# Designing a minibinder against a MIP18 family-like protein

The target, a MIP18 family-like domain-containing protein from a Chloroflexota bacterium: MTIDQNLGKVDEVMTALYDIFDPEIGMSIVDLDLIKNVEIGADGAPTEIKMVLTTPFCPWAGDLIQSVKQKTEDVVGPPVKVTLLADRWEPPPGLF

The starting 90-residue binder: NSRAERYRAARGALSGHIRFIRRLMGEISAEEERYIRQVEEIVARGSFDRRSIREAIDILEDLREDALEKGEEEAADFIAFIIANLRELL

Predicted starting complex, target first:
Amino acid sequence: MTIDQNLGKVDEVMTALYDIFDPEIGMSIVDLDLIKNVEIGADGAPTEIKMVLTTPFCPWAGDLIQSVKQKTEDVVGPPVKVTLLADRWEPPPGLF
Amino acid sequence: NSRAERYRAARGALSGHIRFIRRLMGEISAEEERYIRQVEEIVARGSFDRRSIREAIDILEDLREDALEKGEEEAADFIAFIIANLRELL
Repeated sequence: MTIDQNLGKVDEVMTALYDIFDPEIGMSIVDLDLIKNVEIGADGAPTEIKMVLTTPFCPWAGDLIQSVKQKTEDVVGPPVKVTLLADRWEPPPGLF
Repeated sequence: NSRAERYRAARGALSGHIRFIRRLMGEISAEEERYIRQVEEIVARGSFDRRSIREAIDILEDLREDALEKGEEEAADFIAFIIANLRELL
């Protein structure tokens, strides 16, 4: 898969992830800038999504992870790995 | 955020986190069930202080090790995430 084909797949994944909403804020996790990296898998490696949560103690973290994993698998096929980063969420400019 | 507010948030989230851990691990051993029950008991206490957080971390570290030994990478990673956030409260 070429670099251009990977960028196309990244765009497709991000588009699919737009349908997932943060249950506390009610906005798309993509608009909230929760998705930090999409690495399309190759050579047996899983596709990896790196993301943050709006708060470190989100009771719905598990539901979000599973939604992200499922939507990404629908686009690129398994295996998909979702990694929660410990980084603090910084709201996009103008959100608040 | 005050310490008390952060502790309440941690306590409030742990029940959901434990429920997700159970789902990720699937079939769990009697020892793993005991670890999970111990965390649930800590959450249910009348108070949730620094010792509560330290006890929960110790139990979760044991549970993480069991998940790693079984190859349950997603469970181990999620438990590690919880532990890291709890440690920030100490």

The site comprises a target loop bearing Pro56, Phe57, Cys58 and Pro59, a helix with Ala61, Gly62, Ile65, Gln66 and Lys69, and neighbors including Leu53, Lys81 and Leu84. The binder meets it with helices 1 and 4.

Structures and effects on binding are computed, with outcomes judged from the modelled interface rather than measured. Each trial mutates the parent, the best design so far. Residues belong to the binder unless marked as the target's.

## Trial 1

Problem: Ala13 in helix 1 rests on target Phe57 and Pro59, and Phe78 in helix 4 on target Ala61, Ile65 and Leu84. What does A13S/F78Y do?

Solution: Predicted binding is reduced, and the binder cannot be placed reliably. Both mutations add hydroxyls at nonpolar contacts, where shedding water may be costly.

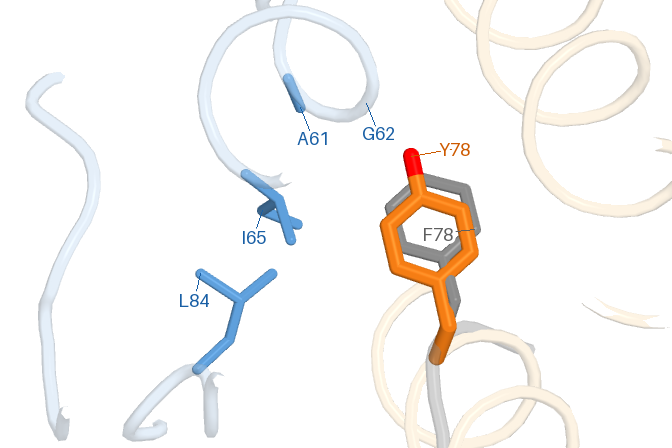
F78Y beside target Ala61, Ile65 and Leu84, with the old side chain gray, the new one orange and target residues blue. These views use one predicted model apiece and draw its polar contacts as dashes; the text follows the consensus of the predictions, so the two can differ.

## Trial 2

Problem: In helix 4, Phe81 covers target Leu53 and Leu84. Asn85 lies against target Pro56 and Phe57, hydrogen-bonding to the proline's backbone. How does F81V/N85E fare?

Solution: It is predicted to bind far worse, with no dependable arrangement. Valine has less reach, and glutamate cannot donate a hydrogen bond to a carbonyl; either could matter.

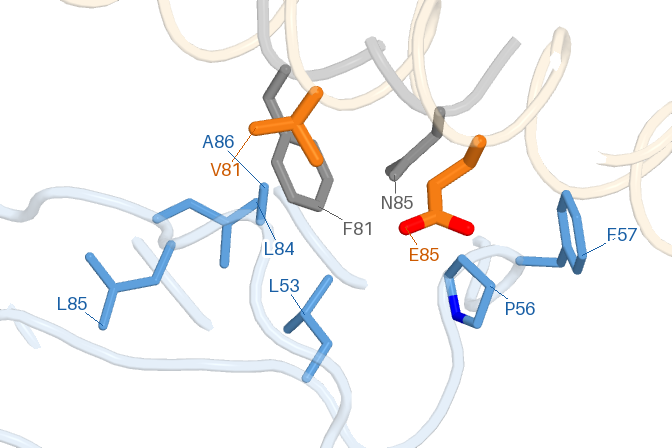
F81V/N85E near target Leu53, Pro56, Phe57 and Leu84.

## Trial 3

Problem: Gly16 in helix 1 grazes target Pro59, while loop residue Gly46 has no lasting target contact. What follows from G16A/G46P?

Solution: Predicted binding is improved, making this the parent. Ala16 packs against target Pro59, and Phe81 also reaches target Leu85 and Ala86. The methyl may fill a gap, and replacing either glycine may stiffen the binder.

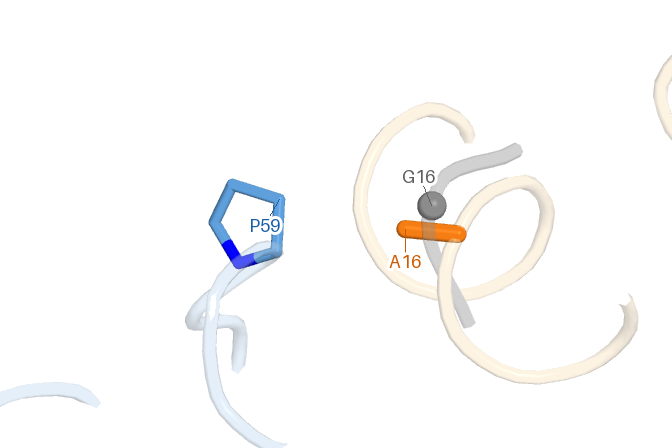
G16A beside target Pro59.

## Trial 4

Problem: In helix 4, Asp77 makes no steady target contact and Leu89 leans on target Phe57. What about D77Q/L89F?

Solution: The pair is expected to reduce affinity greatly, and the binder's position becomes uncertain. A rigid ring may fit poorly where leucine sat, though Gln77 could contribute.

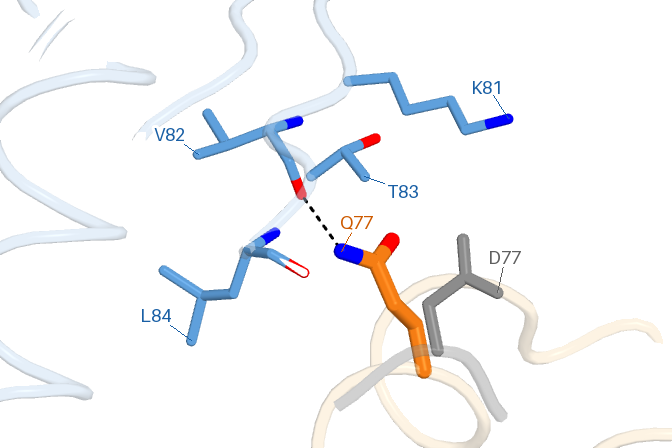
D77Q near target Lys81, Val82, Thr83 and Leu84.

## Trial 5

Problem: Ala13 now contacts only target Phe57. Tyr7 (helix 1) and Ala75 (helix 4) hold no target contact. How does Y7H/A13S/A75K compare?

Solution: Predicted binding falls sharply, leaving no trustworthy complex. Serine may suit the aromatic neighbor poorly, or the other mutations may disturb the fold.

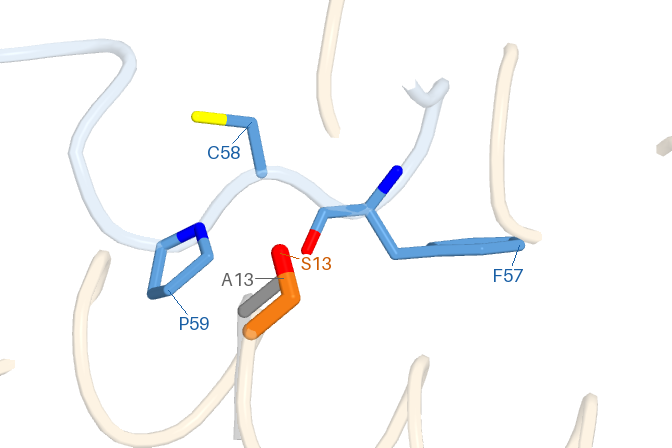
A13S beside target Phe57, Cys58 and Pro59.

## Trial 6

Problem: Ala9 in helix 1 skims target Phe57, and Ala84 in helix 4 skims target Ala86. What comes of A9G/A84V?

Solution: It is computed to be unfavorable. Both light contacts persist, but Phe81 loses target Ala86. Glycine and valine favor helices less than alanine does, a possible cause.

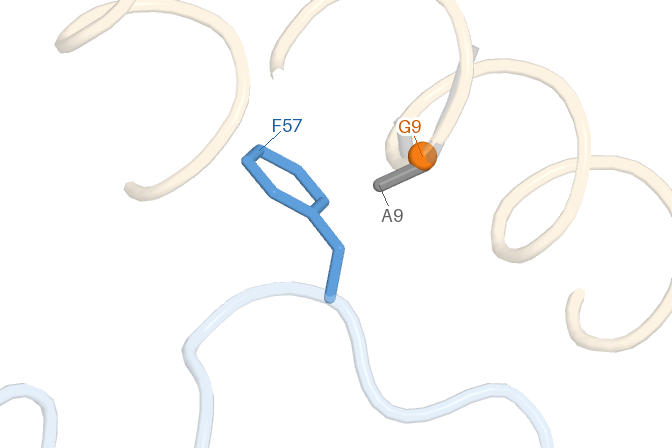
G in place of Ala9 (A9G), beside target Phe57.

## Trial 7

Problem: Ala9 brushes target Phe57, and Ala13 sits against it. What does A9L/A13S do?

Solution: The design is predicted to bind worse. Leu9 still only brushes the ring and Ser13 stays against it, so the contacts leave the loss unexplained.

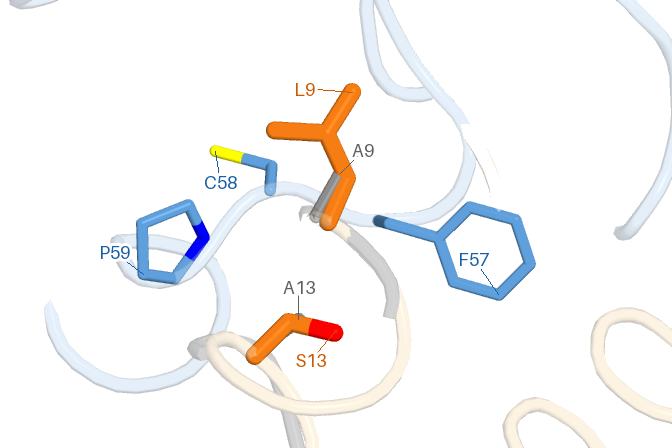
A9L/A13S near target Phe57, Cys58 and Pro59.

## Trial 8

Problem: Gly12 in helix 1 scarcely meets target Pro59. Lys70 (helix 3) and Ile82 (helix 4) lack stable target contacts. How does G12E/K70N/I82N fare?

Solution: It is expected to enhance affinity and becomes the parent. Glu12 packs against target Pro59, and His17 gains target Ala61. Glutamate's methylenes may cover the proline while its charge stays solvated, though no mutation is tested alone.

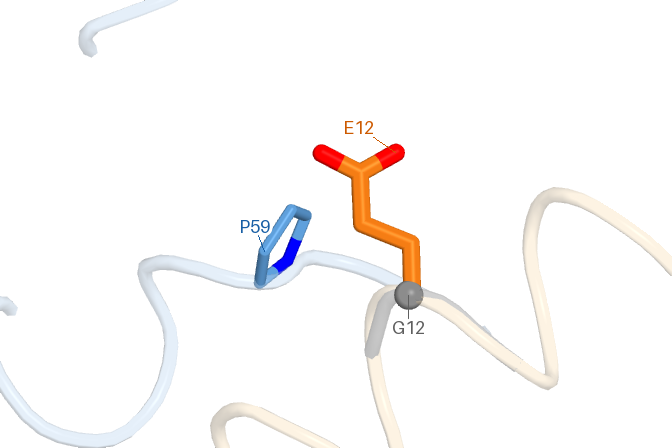
G12E beside target Pro59.

## Trial 9

Problem: Ala13 touches target Phe57, while Phe81 spans target Leu53, Leu84, Leu85 and Ala86. What follows from A13S/F81H?

Solution: Predicted binding is greatly reduced. Ser13 keeps its contact, but His81 retains only target Leu84. A smaller, more polar ring probably covers this hydrophobic patch poorly.

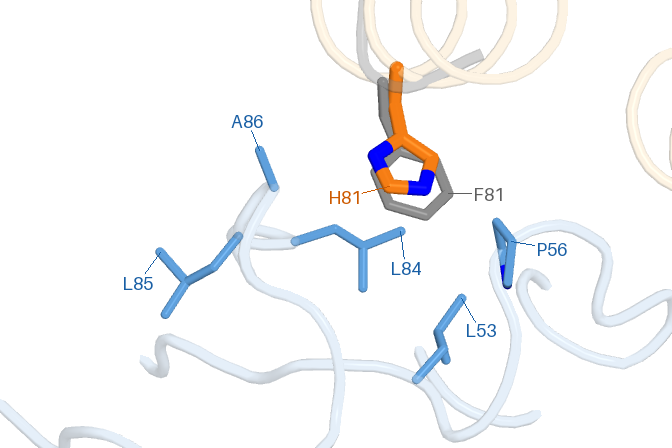
F81H near target Leu53, Leu84, Leu85 and Ala86.

## Trial 10

Problem: Phe20 in helix 1 lies across target Gly62, Ile65 and Gln66, and Leu89 meets target Phe57. What about F20A/L89V?

Solution: This is computed to be strongly unfavorable, with no clear docking position. Both side chains shrink, presumably giving up nonpolar coverage.

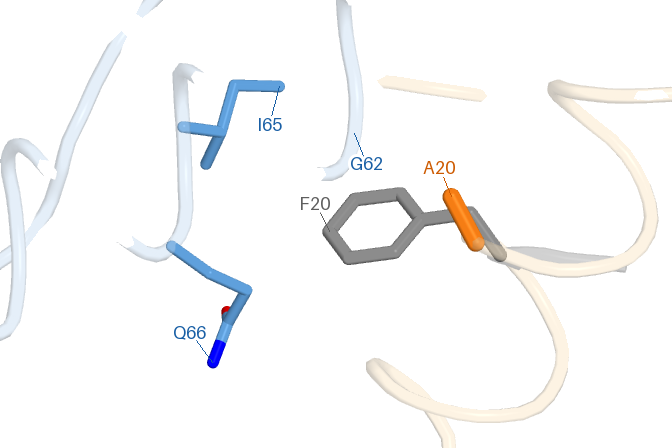
F20A facing target Gly62, Ile65 and Gln66.

## Trial 11

Problem: Glu12 and Ala16 both rest on target Pro59. How does E12R/A16V compare?

Solution: It is predicted to bind worse. Both new residues still meet the proline, so contacts offer no explanation. Charge reversal or valine's weaker helix preference might be responsible.

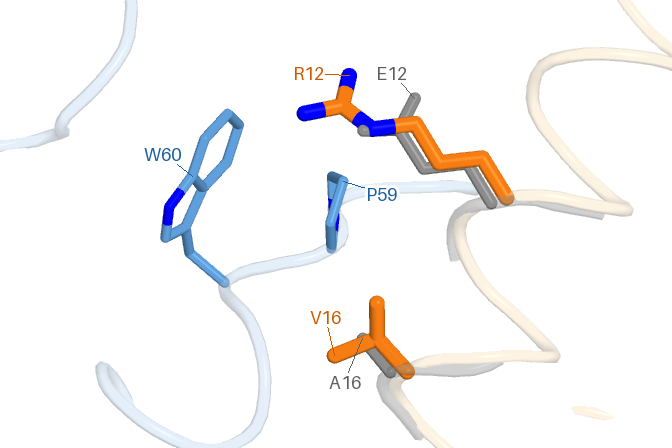
E12R/A16V near target Pro59 and Trp60.

## Trial 12

Problem: Ala13 adjoins target Phe57. His17 in helix 1 hydrogen-bonds to the backbone of target Cys58 and touches target Ala61. What does A13Y/H17D do?

Solution: A large loss of affinity is expected, and no reliable placement emerges. Tyrosine may crowd the loop, while the shorter aspartate may be unable to keep the hydrogen bond.

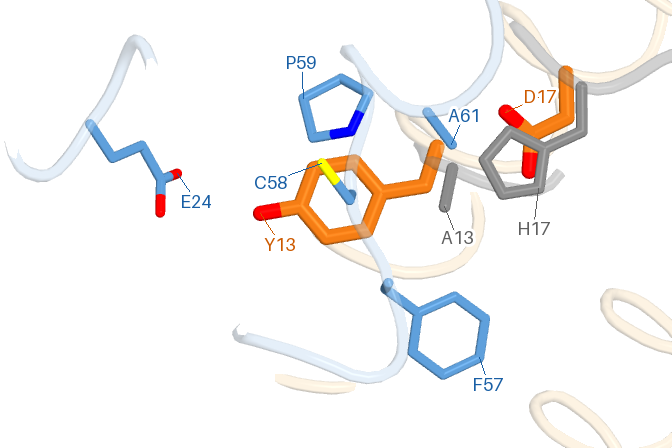
A13Y/H17D near target Phe57, Cys58, Pro59 and Ala61.

## Trial 13

Problem: Glu12 lies on target Pro59, and Leu89 on target Phe57. What comes of E12L/L89W?

Solution: Predicted binding drops steeply, and the arrangement is uncertain. Larger and smaller replacements for Leu89 have now appeared in losing designs, suggesting a shape preference, although each had a companion mutation.

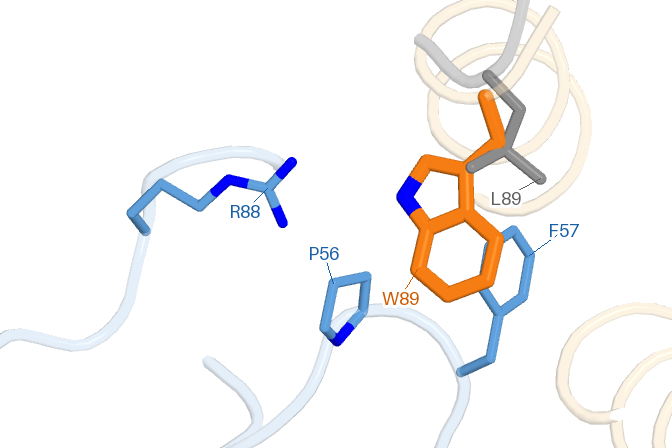
L89W near target Pro56, Phe57 and Arg88.

## Trial 14

Problem: Ala13 meets target Phe57, and Phe78 meets target Ala61, Ile65 and Leu84. Ile59 in helix 3 has no steady target contact. How does A13S/I59S/F78Y fare?

Solution: It is predicted to bind much worse. Ser13 holds its contact, but Tyr78 loses target Ala61, Glu12 loses target Pro59, and Phe81 loses target Ala86. The hydroxyls may shift the binder, or Ser59 may weaken its core.

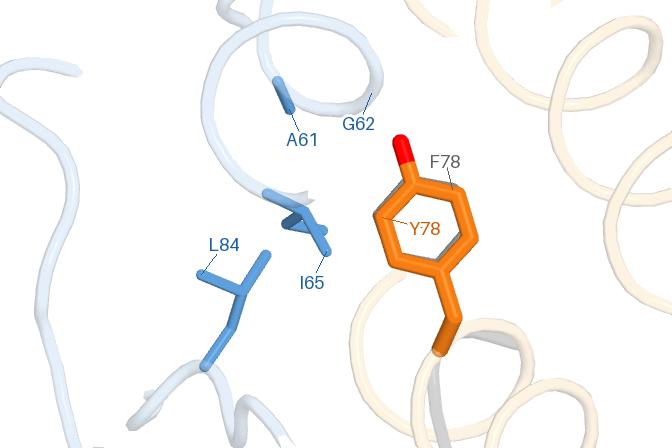
F78Y beside target Ala61, Gly62, Ile65 and Leu84.

## Trial 15

Problem: Ala10 in helix 1 touches target Phe57, and Glu12 touches target Pro59. Glu74 in helix 4 forms a salt bridge with target Lys69. What about A10E/E12D/E74D?

Solution: The combination is computed to be highly unfavorable. Glu10 keeps its contact, but Asp12 disengages, Asp74 trades the bridge for a graze of target Lys81, and Phe81 loses target Ala86. Aspartate seems too short at both positions.

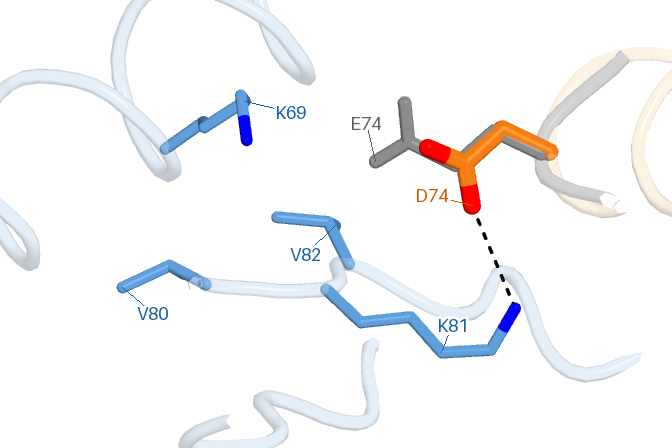
E74D near target Lys69 and Lys81.

## Trial 16

Problem: Ala13 contacts target Phe57, Phe81 covers target Leu53 and Leu84 through Ala86, and loop residue Ile28 has no lasting target contact. What follows from A13S/I28V/F81H?

Solution: Predicted binding is reduced substantially. Ser13 stays in contact, while His81 again keeps only target Leu84, consistent with inadequate hydrophobic coverage.

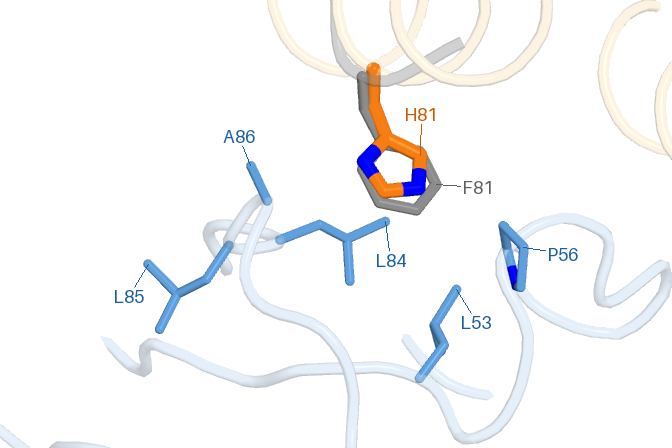
F81H beside target Leu53, Pro56 and Leu84.

## Trial 17

Problem: Arg3 in helix 1 lacks a stable target contact. Ala13 rests on target Phe57, and Phe78 on target Ala61, Ile65 and Leu84. What does R3L/A13S/F78Y do?

Solution: It is expected to reduce affinity markedly. Ser13 remains in contact, Tyr78 again loses target Ala61, and Phe81 leaves target Leu85 and Ala86. Tyrosine may sit differently here, but its effect cannot be separated from serine's.

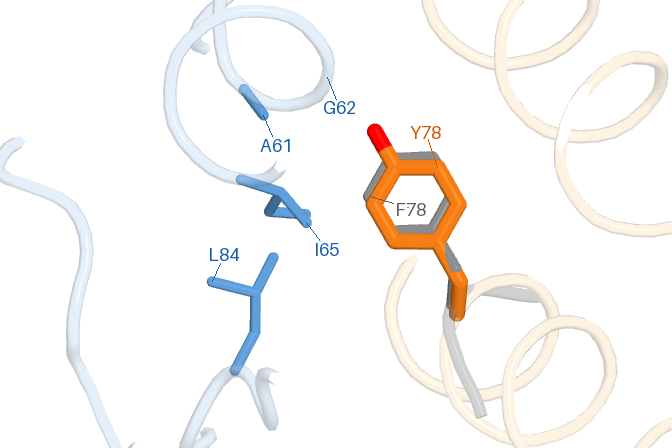
F78Y facing target Ala61, Ile65 and Leu84.

## Trial 18

Problem: Ala16 lies against target Pro59, and Phe81 against target Leu53, Leu84, Leu85 and Ala86. How does A16H/F81Y compare?

Solution: It is predicted to bind better and becomes the parent. His16 packs on the proline, while Tyr81 keeps target Leu53 and Leu84 but releases the others. The contacts do not explain the gain; histidine's ring may cover the proline more fully.

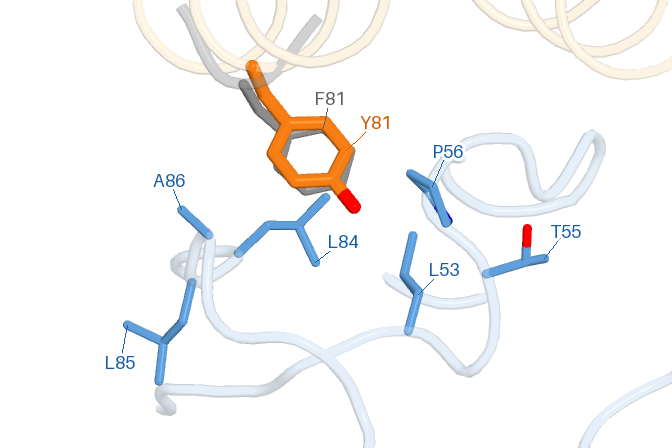
F81Y near target Leu53, Leu84, Leu85 and Ala86.

## Trial 19

Problem: Ala13 touches target Phe57, Phe78 touches target Ala61, Ile65 and Leu84, and Tyr81 touches target Leu53 and Leu84. What comes of A13S/F78Y/Y81H?

Solution: Predicted binding is far weaker. Ser13 keeps its contact, but Tyr78 and His17 lose target Ala61, and His81 loses target Leu53. Thinner nonpolar packing is a likely cause.

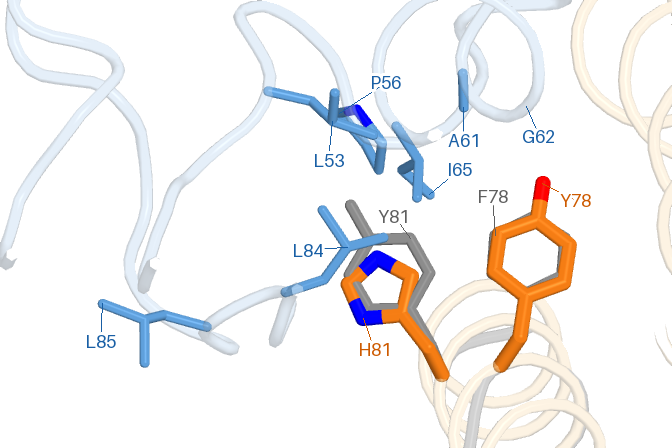
F78Y/Y81H near target Leu53, Ala61, Ile65 and Leu84.

## What this target wants from a binder

The best design is that of trial 18: NSRAERYRAAREALSHHIRFIRRLMGEISAEEERYIRQVEEIVARPSFDRRSIREAIDILEDLREDALENGEEEAADFIAYNIANLRELL

It carries G12E/G16H/G46P/K70N/F81Y/I82N, has a confidently modelled interface, and is predicted to bind far better than the start.

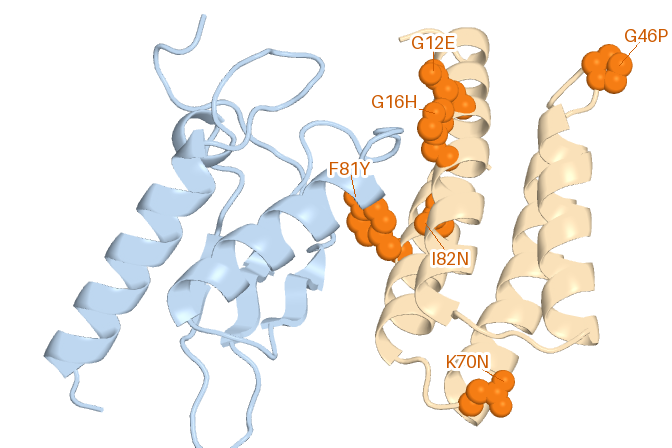
The final complex, with the target pale blue, the binder pale orange and side chains that differ from the start as orange spheres.

Because mutations came in groups, individual preferences are inferences. Around target Phe57, the predictions favor small Ala10 and Ala13, together with Leu89. Over target Pro59, they favor side chains that reach it, Glu12 and His16, above glycine.

They also favor keeping Phe20 and Phe78 against the target helix, and a six-membered aromatic ring at 81 spanning target Leu53 and Leu84. The polar anchors are His17 and Asn85, bonded to the target loop's backbone, and Glu74, long enough to reach target Lys69.

The predictions argue against combinations that put serine or tyrosine at 13, tyrosine at 78, or histidine or valine at 81, and against those that shrink Phe20, resize Leu89, replace the polar anchors or shorten Glu12 to aspartate.